This site on a Helicobacter glycosyltransferase posed a mixed chemical problem: a binder had to cover aromatic and aliphatic side chains, satisfy backbone hydrogen-bonding groups along a strand, and accommodate charged loops nearby. Every structure and effect described here was computed, and none was confirmed by experiment.

Target sequence: MQLPLISVITVVYNDITHIVETLDSVTAQDYPQIEYIIIDGASNDGTREKIMEYIVSNAVVDSRENTESQSRIYLTATHREKNFTFKFLSEADSGIYDAMNKGIDLATGEWCNFMNCGDRFYSSNTILELFTRFFVMCGGGGSSS

Starting minibinder, 63 residues: MSEKEELKKLAKKLFENEEEINKVIEENGMIADGFLVELAPVHFKDDPDDDGKPDYGFLIKVN

Co-folded model of the target and the binder:
């Protein structure tokens, strides 16, 4: 069974107190194919730096593109142990929907999910159970007979 | 309009109505604006833990 690539999108602005629990929730998923997109609205409370620190501790940086002023940072990375990628964009935005749109523009997965800062998946197997249950429940590849 | 532009419209619509949708959630997926939408159990920000029933976030099938 080939499980689809899921693009998980987290948007955040100045929320240093919640960002790590959301990052942990997504990174802890046992689902094998995640593209994790994190859109920061140019936070100035430590959120931007915390996200970059988090990515570097879990992943090998593949590319980094910054404007000269550092007003925009775009960083991609591959998790050291999983088929899991990070795409981090930090730049000013005009609100949550603008940030969500930027996430959609970066997404390449067959499915998109919004896991905004402070929210978290119910468990570490939430995504896998959905697609395992969905496949069986819908009878897509596995007839009950 | 491109599929990504339609997806942006749907995402905004779902997010704007998220609380109302959560009140009436069924276990089955739904079709919205030509996209298949599945529901994943989540905890929303600062939710003190549940009343035995999760809240739901959206997964939208793009392709």
């Amino acid at each position: 069974m080939q499980l689809p690539l899921i693009s998980v999108i987290t948007v955040v602005y100045n929320d240093i107190t919640h960002i790590v629990e959301t990052l942990d929730s997504v990174t802890a998923q046992d689902y094998p194919q995640i593209e994790y997109i994190i859109i920061d609205g140019a936070s100035n409370d430590g959120t931007r730096e915390k996200i970059m620190e988090y990515i570097v501790s879990n992943a090998v940086v593949d590319s980094r593109e910054n404007t000269e002023s550092q007003s925009r940072i775009y960083l991609t990375a591959t998790h050291r142990e999983k088929n899991f990628t990070f795409k981090f964009l930090s730049e000013a935005d005009s609100g949550i929907y603008d940030a969500m749109n930027k996430g959609i523009d970066l997404a390449t997965g067959e499915w998109c999910n919004f896991m905004n800062c402070g929210d978290r998946f119910y468990s570490s197997n939430t995504i896998l159970e959905l697609f395992t249950r969905f496949f069986v429940m819908c009878g897509g590849g596995g007839s009950s007979s | 309009m491109s599929e990504k532009e339609e997806l942006k419209k749907l995402a905004k619509k779902l997010f704007e109505n998220e609380e109302e949708i959560n009140k009436v959630i069924e276990e089955n997926g739904m079709i919205a604006d030509g996209f298949l939408v599945e529901l994943a159990p989540v905890h929303f920000k600062d939710d003190p833990d549940d009343d035995g029933k999760p809240d739901y976030g959206f997964l939208i099938k793009v392709n």

Each round changed the incumbent, the best design so far, and was judged against it.

## Round 1: His43 to Tyr

Binder His43, in a loop, lay against target Arg120 and Tyr122 and paired its backbone with Arg120. No effect on affinity was predicted, so the incumbent stayed. Tyr kept the same contacts, suggesting that either ring could serve.

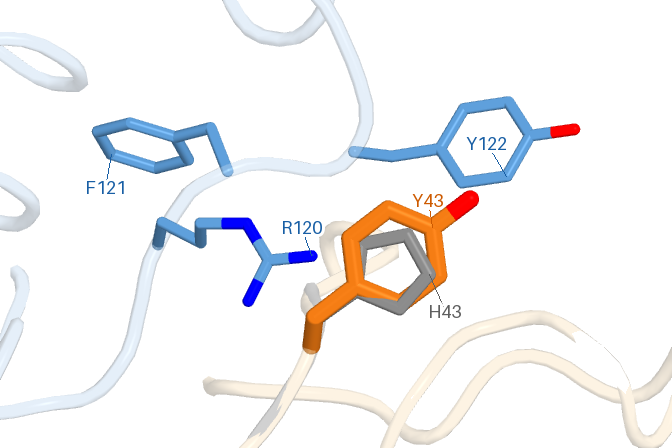
His43 (gray) to Tyr (orange), with target Arg120, Phe121 and Tyr122 in blue. These views use one predicted model apiece and draw its polar contacts as dashes; a bond that most other predictions lack is treated as absent in the text.

## Round 2: Lys8 to Leu

Lys8, in the binder's first helix, touched target Asn101 and Ile104 and formed a salt bridge with Asp105. What Leu did, basically, was leave predicted binding as it was, and it was not kept. It reached target Met100, perhaps offsetting the loss of the salt bridge and of some hydrogen bonds from binder Lys4.

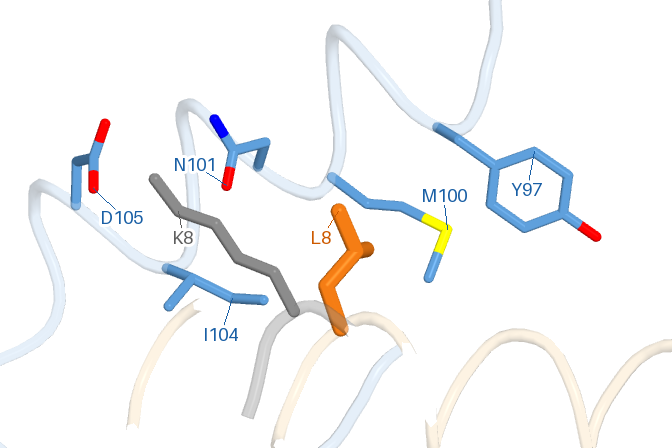
Lys8 to Leu, with target Met100, Asn101, Ile104 and Asp105.

## Round 3: Phe15 to Leu

Phe15, in the same binder helix, rested on target Ile96, Tyr97 and Met100. After the change to Leu, predicted affinity was far lower, and Phe stayed. The variant could not be placed reliably on the target, so hydrophobicity alone seemed insufficient to replace the ring.

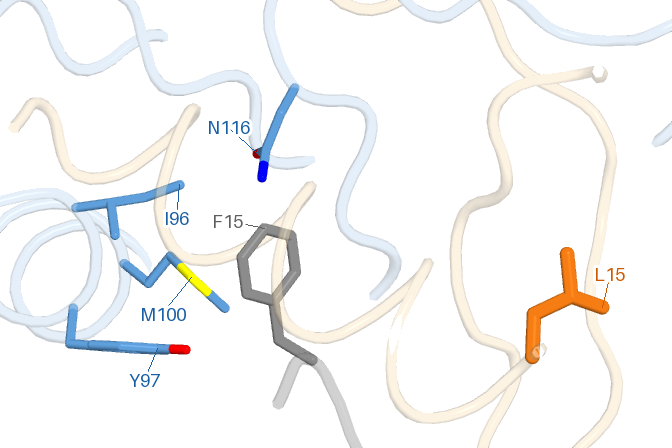
Phe15 to Leu, overlaid on the incumbent's pose, with target Ile96, Tyr97 and Met100.

## Round 4: Ala40 to Gly

Ala40, in the binder's second strand, only grazed target Thr126 and Leu130. The predicted effect of Gly on affinity was severely detrimental, and it was discarded. No dependable binding arrangement emerged. Glycine's flexibility may have loosened the strand, in addition to removing a methyl group from the interface.

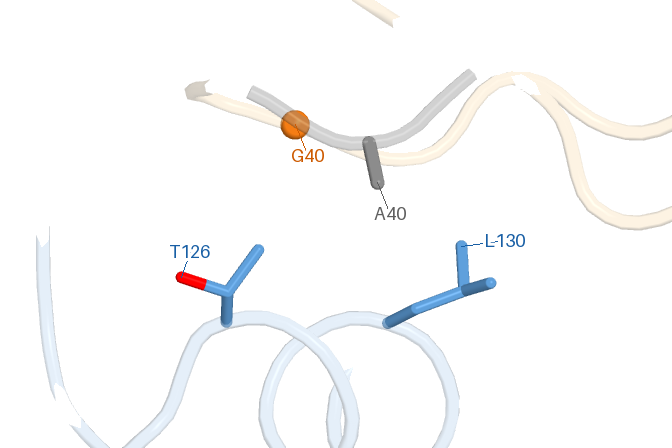
Ala40 to Gly, with target Thr126 and Leu130.

## Round 5: Phe15 to Val

Val replaced the binder ring that covered target Ile96, Tyr97 and Met100. This sharply reduced predicted binding, and the incumbent stood. The variant's position on the target was uncertain. Val is short and poorly suited to helices, either of which could have contributed.

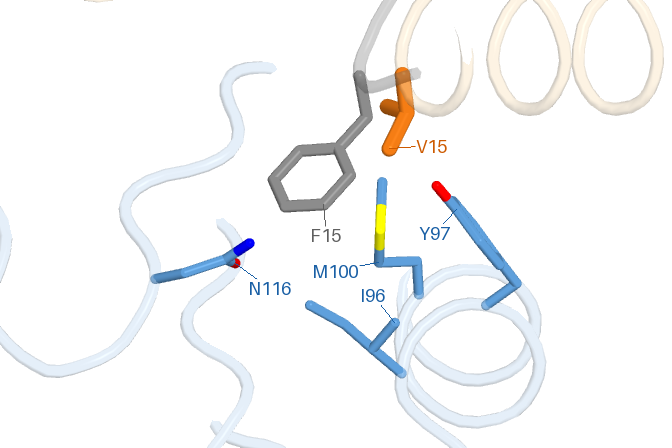
Phe15 to Val, overlaid on the incumbent's pose, with target Ile96, Tyr97 and Met100.

## Round 6: Ile21 to Lys

Ile21, in the binder's second helix, had no consistent contact with the target. With Lys there, predicted affinity was higher, and this design became the incumbent. Lys also stayed clear of the target. Elsewhere, binder Glu16 gained a hydrogen bond to target Tyr97 and binder Leu59 reached target Ile6, while binder Pro41 left target Thr126. The benefit was probably indirect.

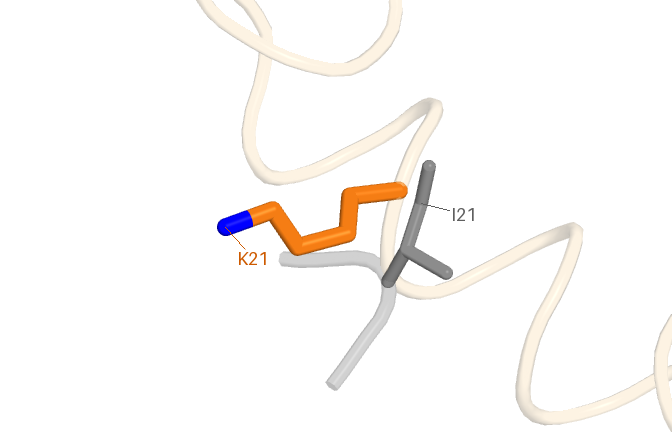
Ile21 to Lys, with no target residue close enough to draw.

## Round 7: Lys4 to Trp

Lys4, in the binder's first helix, leaned on target Ile104 and hydrogen-bonded to the backbones of Ile104, Asp105 and Ala107. The computed effect on affinity was strongly detrimental, so Lys stayed. No trustworthy complex was obtained. A bulky indole probably could not replace an ammonium group among the carbonyls at the end of the target helix.

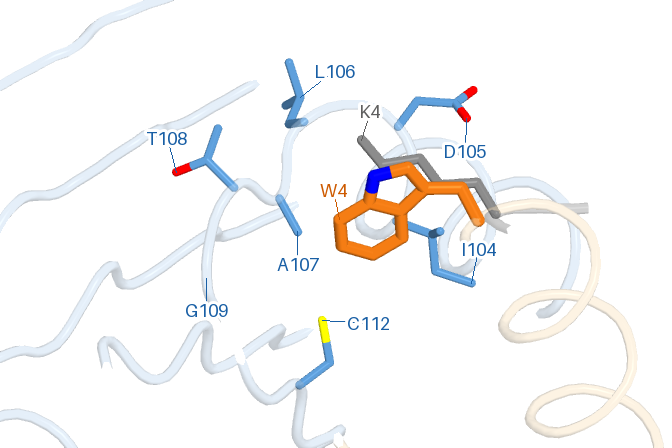
Lys4 to Trp, with target Ile104, Asp105 and Ala107.

## Round 8: Phe15 to Asn

A small amide replaced binder Phe15 beside target Ile96, Tyr97 and Met100. The change left modelled binding about as it was and was not adopted. Asn touched Tyr97 and Met100 and hydrogen-bonded to Tyr97, while binder Glu38 lost a salt bridge to target Arg133. The new bond, unavailable to Leu or Val side chains, may have compensated for the ring, although those variants also lacked binder Lys21.

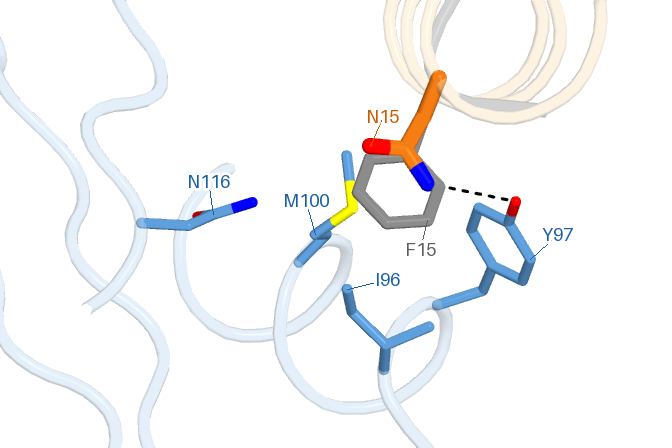
Phe15 to Asn, with target Ile96, Tyr97 and Met100.

## Round 9: Ala32 to Ile

Ala32, in the binder's first strand, made no lasting contact with the target. After the change, expected affinity was higher, and Ile32 joined Lys21 in the incumbent. The contacts did not explain this, since Ile did not engage the target either. Its preference for strands may have steadied the fold.

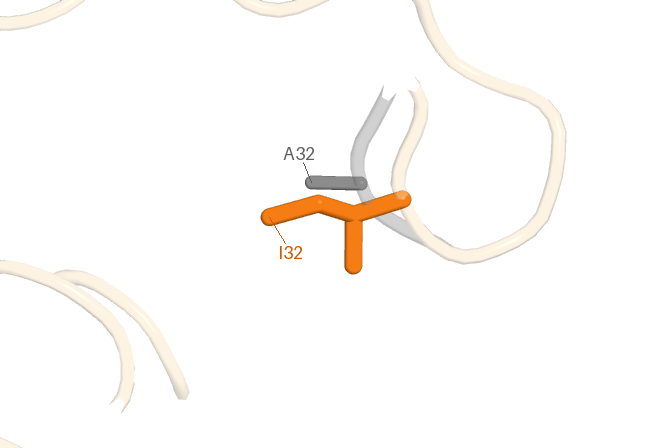
Ala32 to Ile, with no target residue near enough to show.

## Round 10: Leu59 to Phe

Leu59, in the binder's third strand, nestled among target Ile6, Trp111, Asn113, Leu130 and Phe131. The expected effect on affinity was negligible, and Leu stayed. Phe additionally reached target Phe121 and Ile127, but Leu apparently already filled this mostly hydrophobic patch adequately.

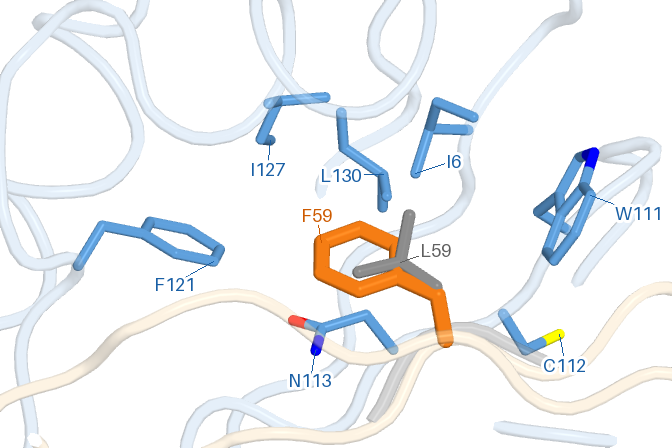
Leu59 to Phe, with target Ile6, Trp111, Phe121, Ile127 and Leu130.

## Round 11: Glu38 to Lys

Glu38, in the binder's second strand, lay across target Trp111 and Phe134. Reversing its charge reduced predicted binding, and the change was dropped. Lys kept Trp111 but lost Phe134, and its positive charge may also have been unwelcome near target Arg133.

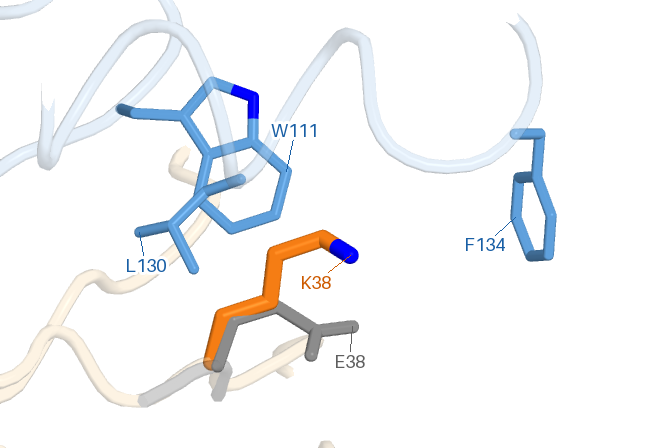
Glu38 to Lys, with target Trp111, Leu130 and Phe134.

## Round 12: Glu6 to Arg and Ala40 to Val

Glu6, in the binder's first helix, had no stable target contact, and binder Ala40 just brushed target Thr126. After both changes, computed affinity was higher, and both entered the incumbent. Arg6 found no regular partner, whereas Val40 settled against target Phe121 and Leu130. Binder Pro41 regained target Thr126, and binder Val62 lost target Cys112. A strand-favoring hydrophobic residue at position 40 would fit the Gly result too, but neither change was tried alone, so neither could be credited.

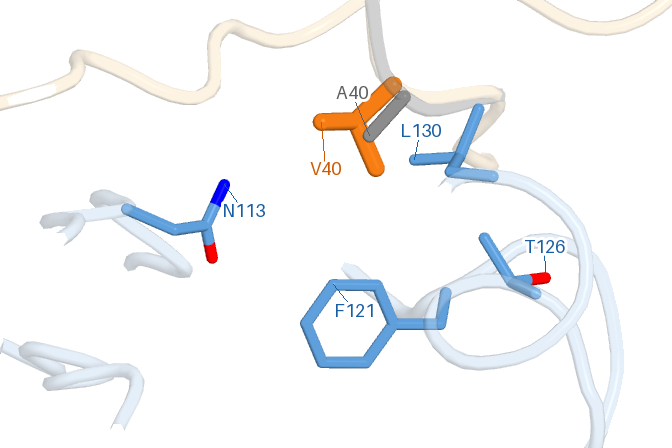
Ala40 to Val, with target Phe121, Thr126 and Leu130.

## Round 13: Val42 to Ile and Asn63 to Ala

Val42, in the binder's second strand, skimmed target Met115, Arg120, Phe121 and Tyr122, while the binder's terminal Asn63 touched target Glu110. No effect on affinity was expected, and neither change was kept. Ile sat against target Asp119, Arg120 and Phe121, and Ala added a backbone hydrogen bond with Glu110. Closer contact with these loops apparently offered no net benefit.

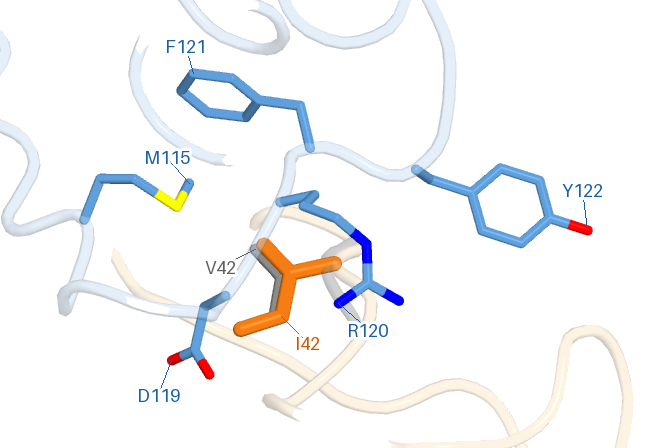
Val42 to Ile, with target Asp119, Arg120 and Phe121.

## Round 14: Asp47 to Glu

Asp47, in a binder loop, made a backbone hydrogen bond to target Arg120. Lengthening it left predicted binding essentially unchanged, so Asp stayed. Glu made only glancing contact with Arg120, but binder His43 gained a hydrogen bond to the backbone of target Tyr122, possibly balancing the loss.

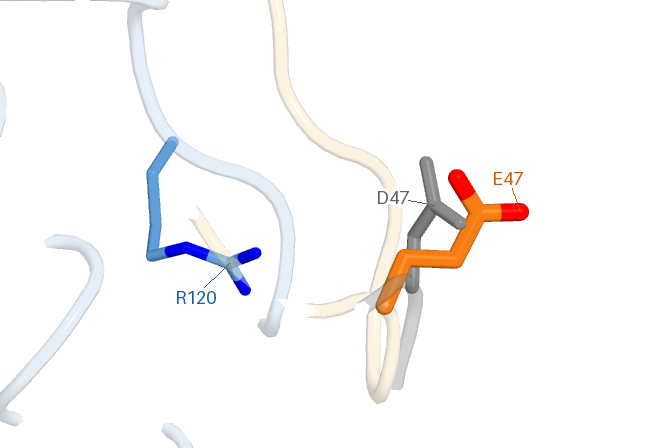
Asp47 to Glu, with target Arg120.

## Round 15: Lys61 to Phe

Lys61, in the binder's third strand, formed a salt bridge with target Glu110 and lay along Trp111. With Phe, modelled affinity was about the same, and the incumbent held. The ring touched both residues, so its packing may have made up for the lost charge pair.

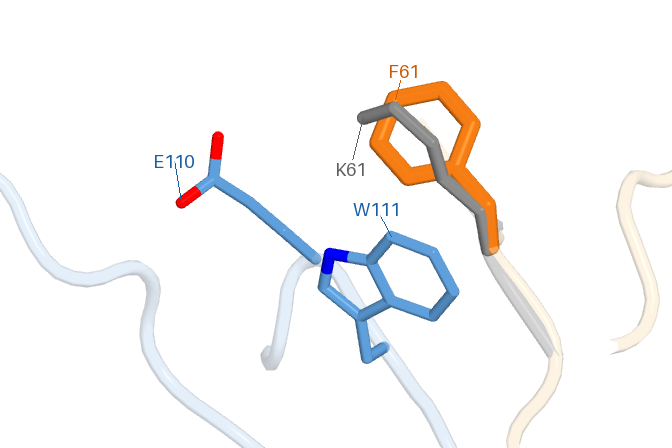
Lys61 to Phe, with target Glu110 and Trp111.

## Round 16: Pro41 to Leu

Pro41, in the binder's second strand, touched target Tyr122 and Thr126 and paired its backbone with Tyr122. The predicted effect on affinity was neutral, and Pro stayed. Leu lost Thr126 but retained the Tyr122 interactions, which probably mattered more. Binder Val40 lost its hydrophobic contacts, while binder Leu59 picked up target Ile6 and Leu130.

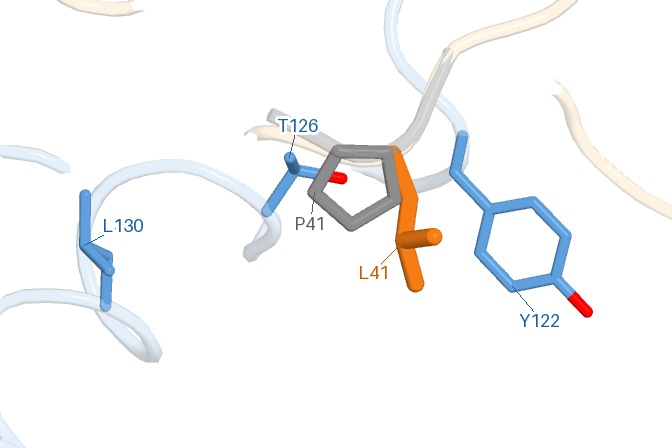
Pro41 to Leu, with target Tyr122, Thr126 and Leu130.

## Round 17: Lys61 to Gln and Asn63 to Arg

Binder Lys61 paired with the charge of target Glu110 and touched Trp111, while binder Asn63 also met Glu110. Together the changes left computed binding much as it was, and neither was adopted. Gln hydrogen-bonded to Glu110, and Arg63 bonded to the backbones of target Thr108 and Glu110, plausibly an even trade for the salt bridge.

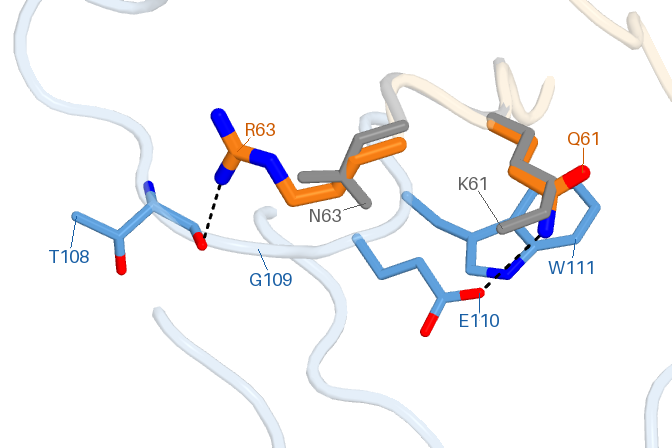
Lys61 to Gln and Asn63 to Arg, with target Thr108, Glu110 and Trp111.

## The final design and what the predictions favored

The best design came from round 12 and carried Glu6 to Arg, Ile21 to Lys, Ala32 to Ile and Ala40 to Val. Its predicted binding was far better than that of the starting design, and its interface was modelled with confidence.

Final sequence: MSEKERLKKLAKKLFENEEEKNKVIEENGMIIDGFLVELVPVHFKDDPDDDGKPDYGFLIKVN

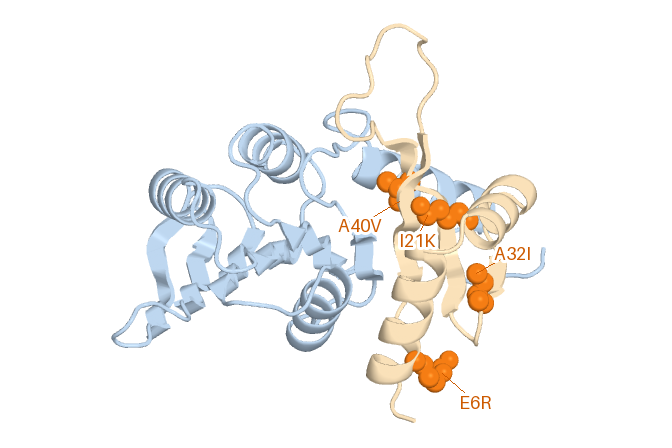
The final complex, with the target pale blue, the binder pale orange and the side chains changed from the start as orange spheres.

Along the target helix, the predictions favored a lysine-like donor at binder position 4 for the exposed carbonyls. At binder position 15, either Phe or a hydrogen-bonding Asn suited target Tyr97 and Met100. On the binder's strands, they favored Glu38 beside target Trp111, a small hydrophobic side chain at 40, and Leu or Phe at 59. Backbone pairing joined binder positions 41, 43, 60 and 62 to target Tyr122, Arg120, Cys112 and Glu110, and the side chains at 41 and 43 tolerated replacement.

Away from the interface, Lys21 and Ile32 improved predicted binding, whereas extra contacts at the interface often did not. Within the binder, the predictions argued against Trp at 4, Leu or Val at 15, Lys at 38 and Gly at 40.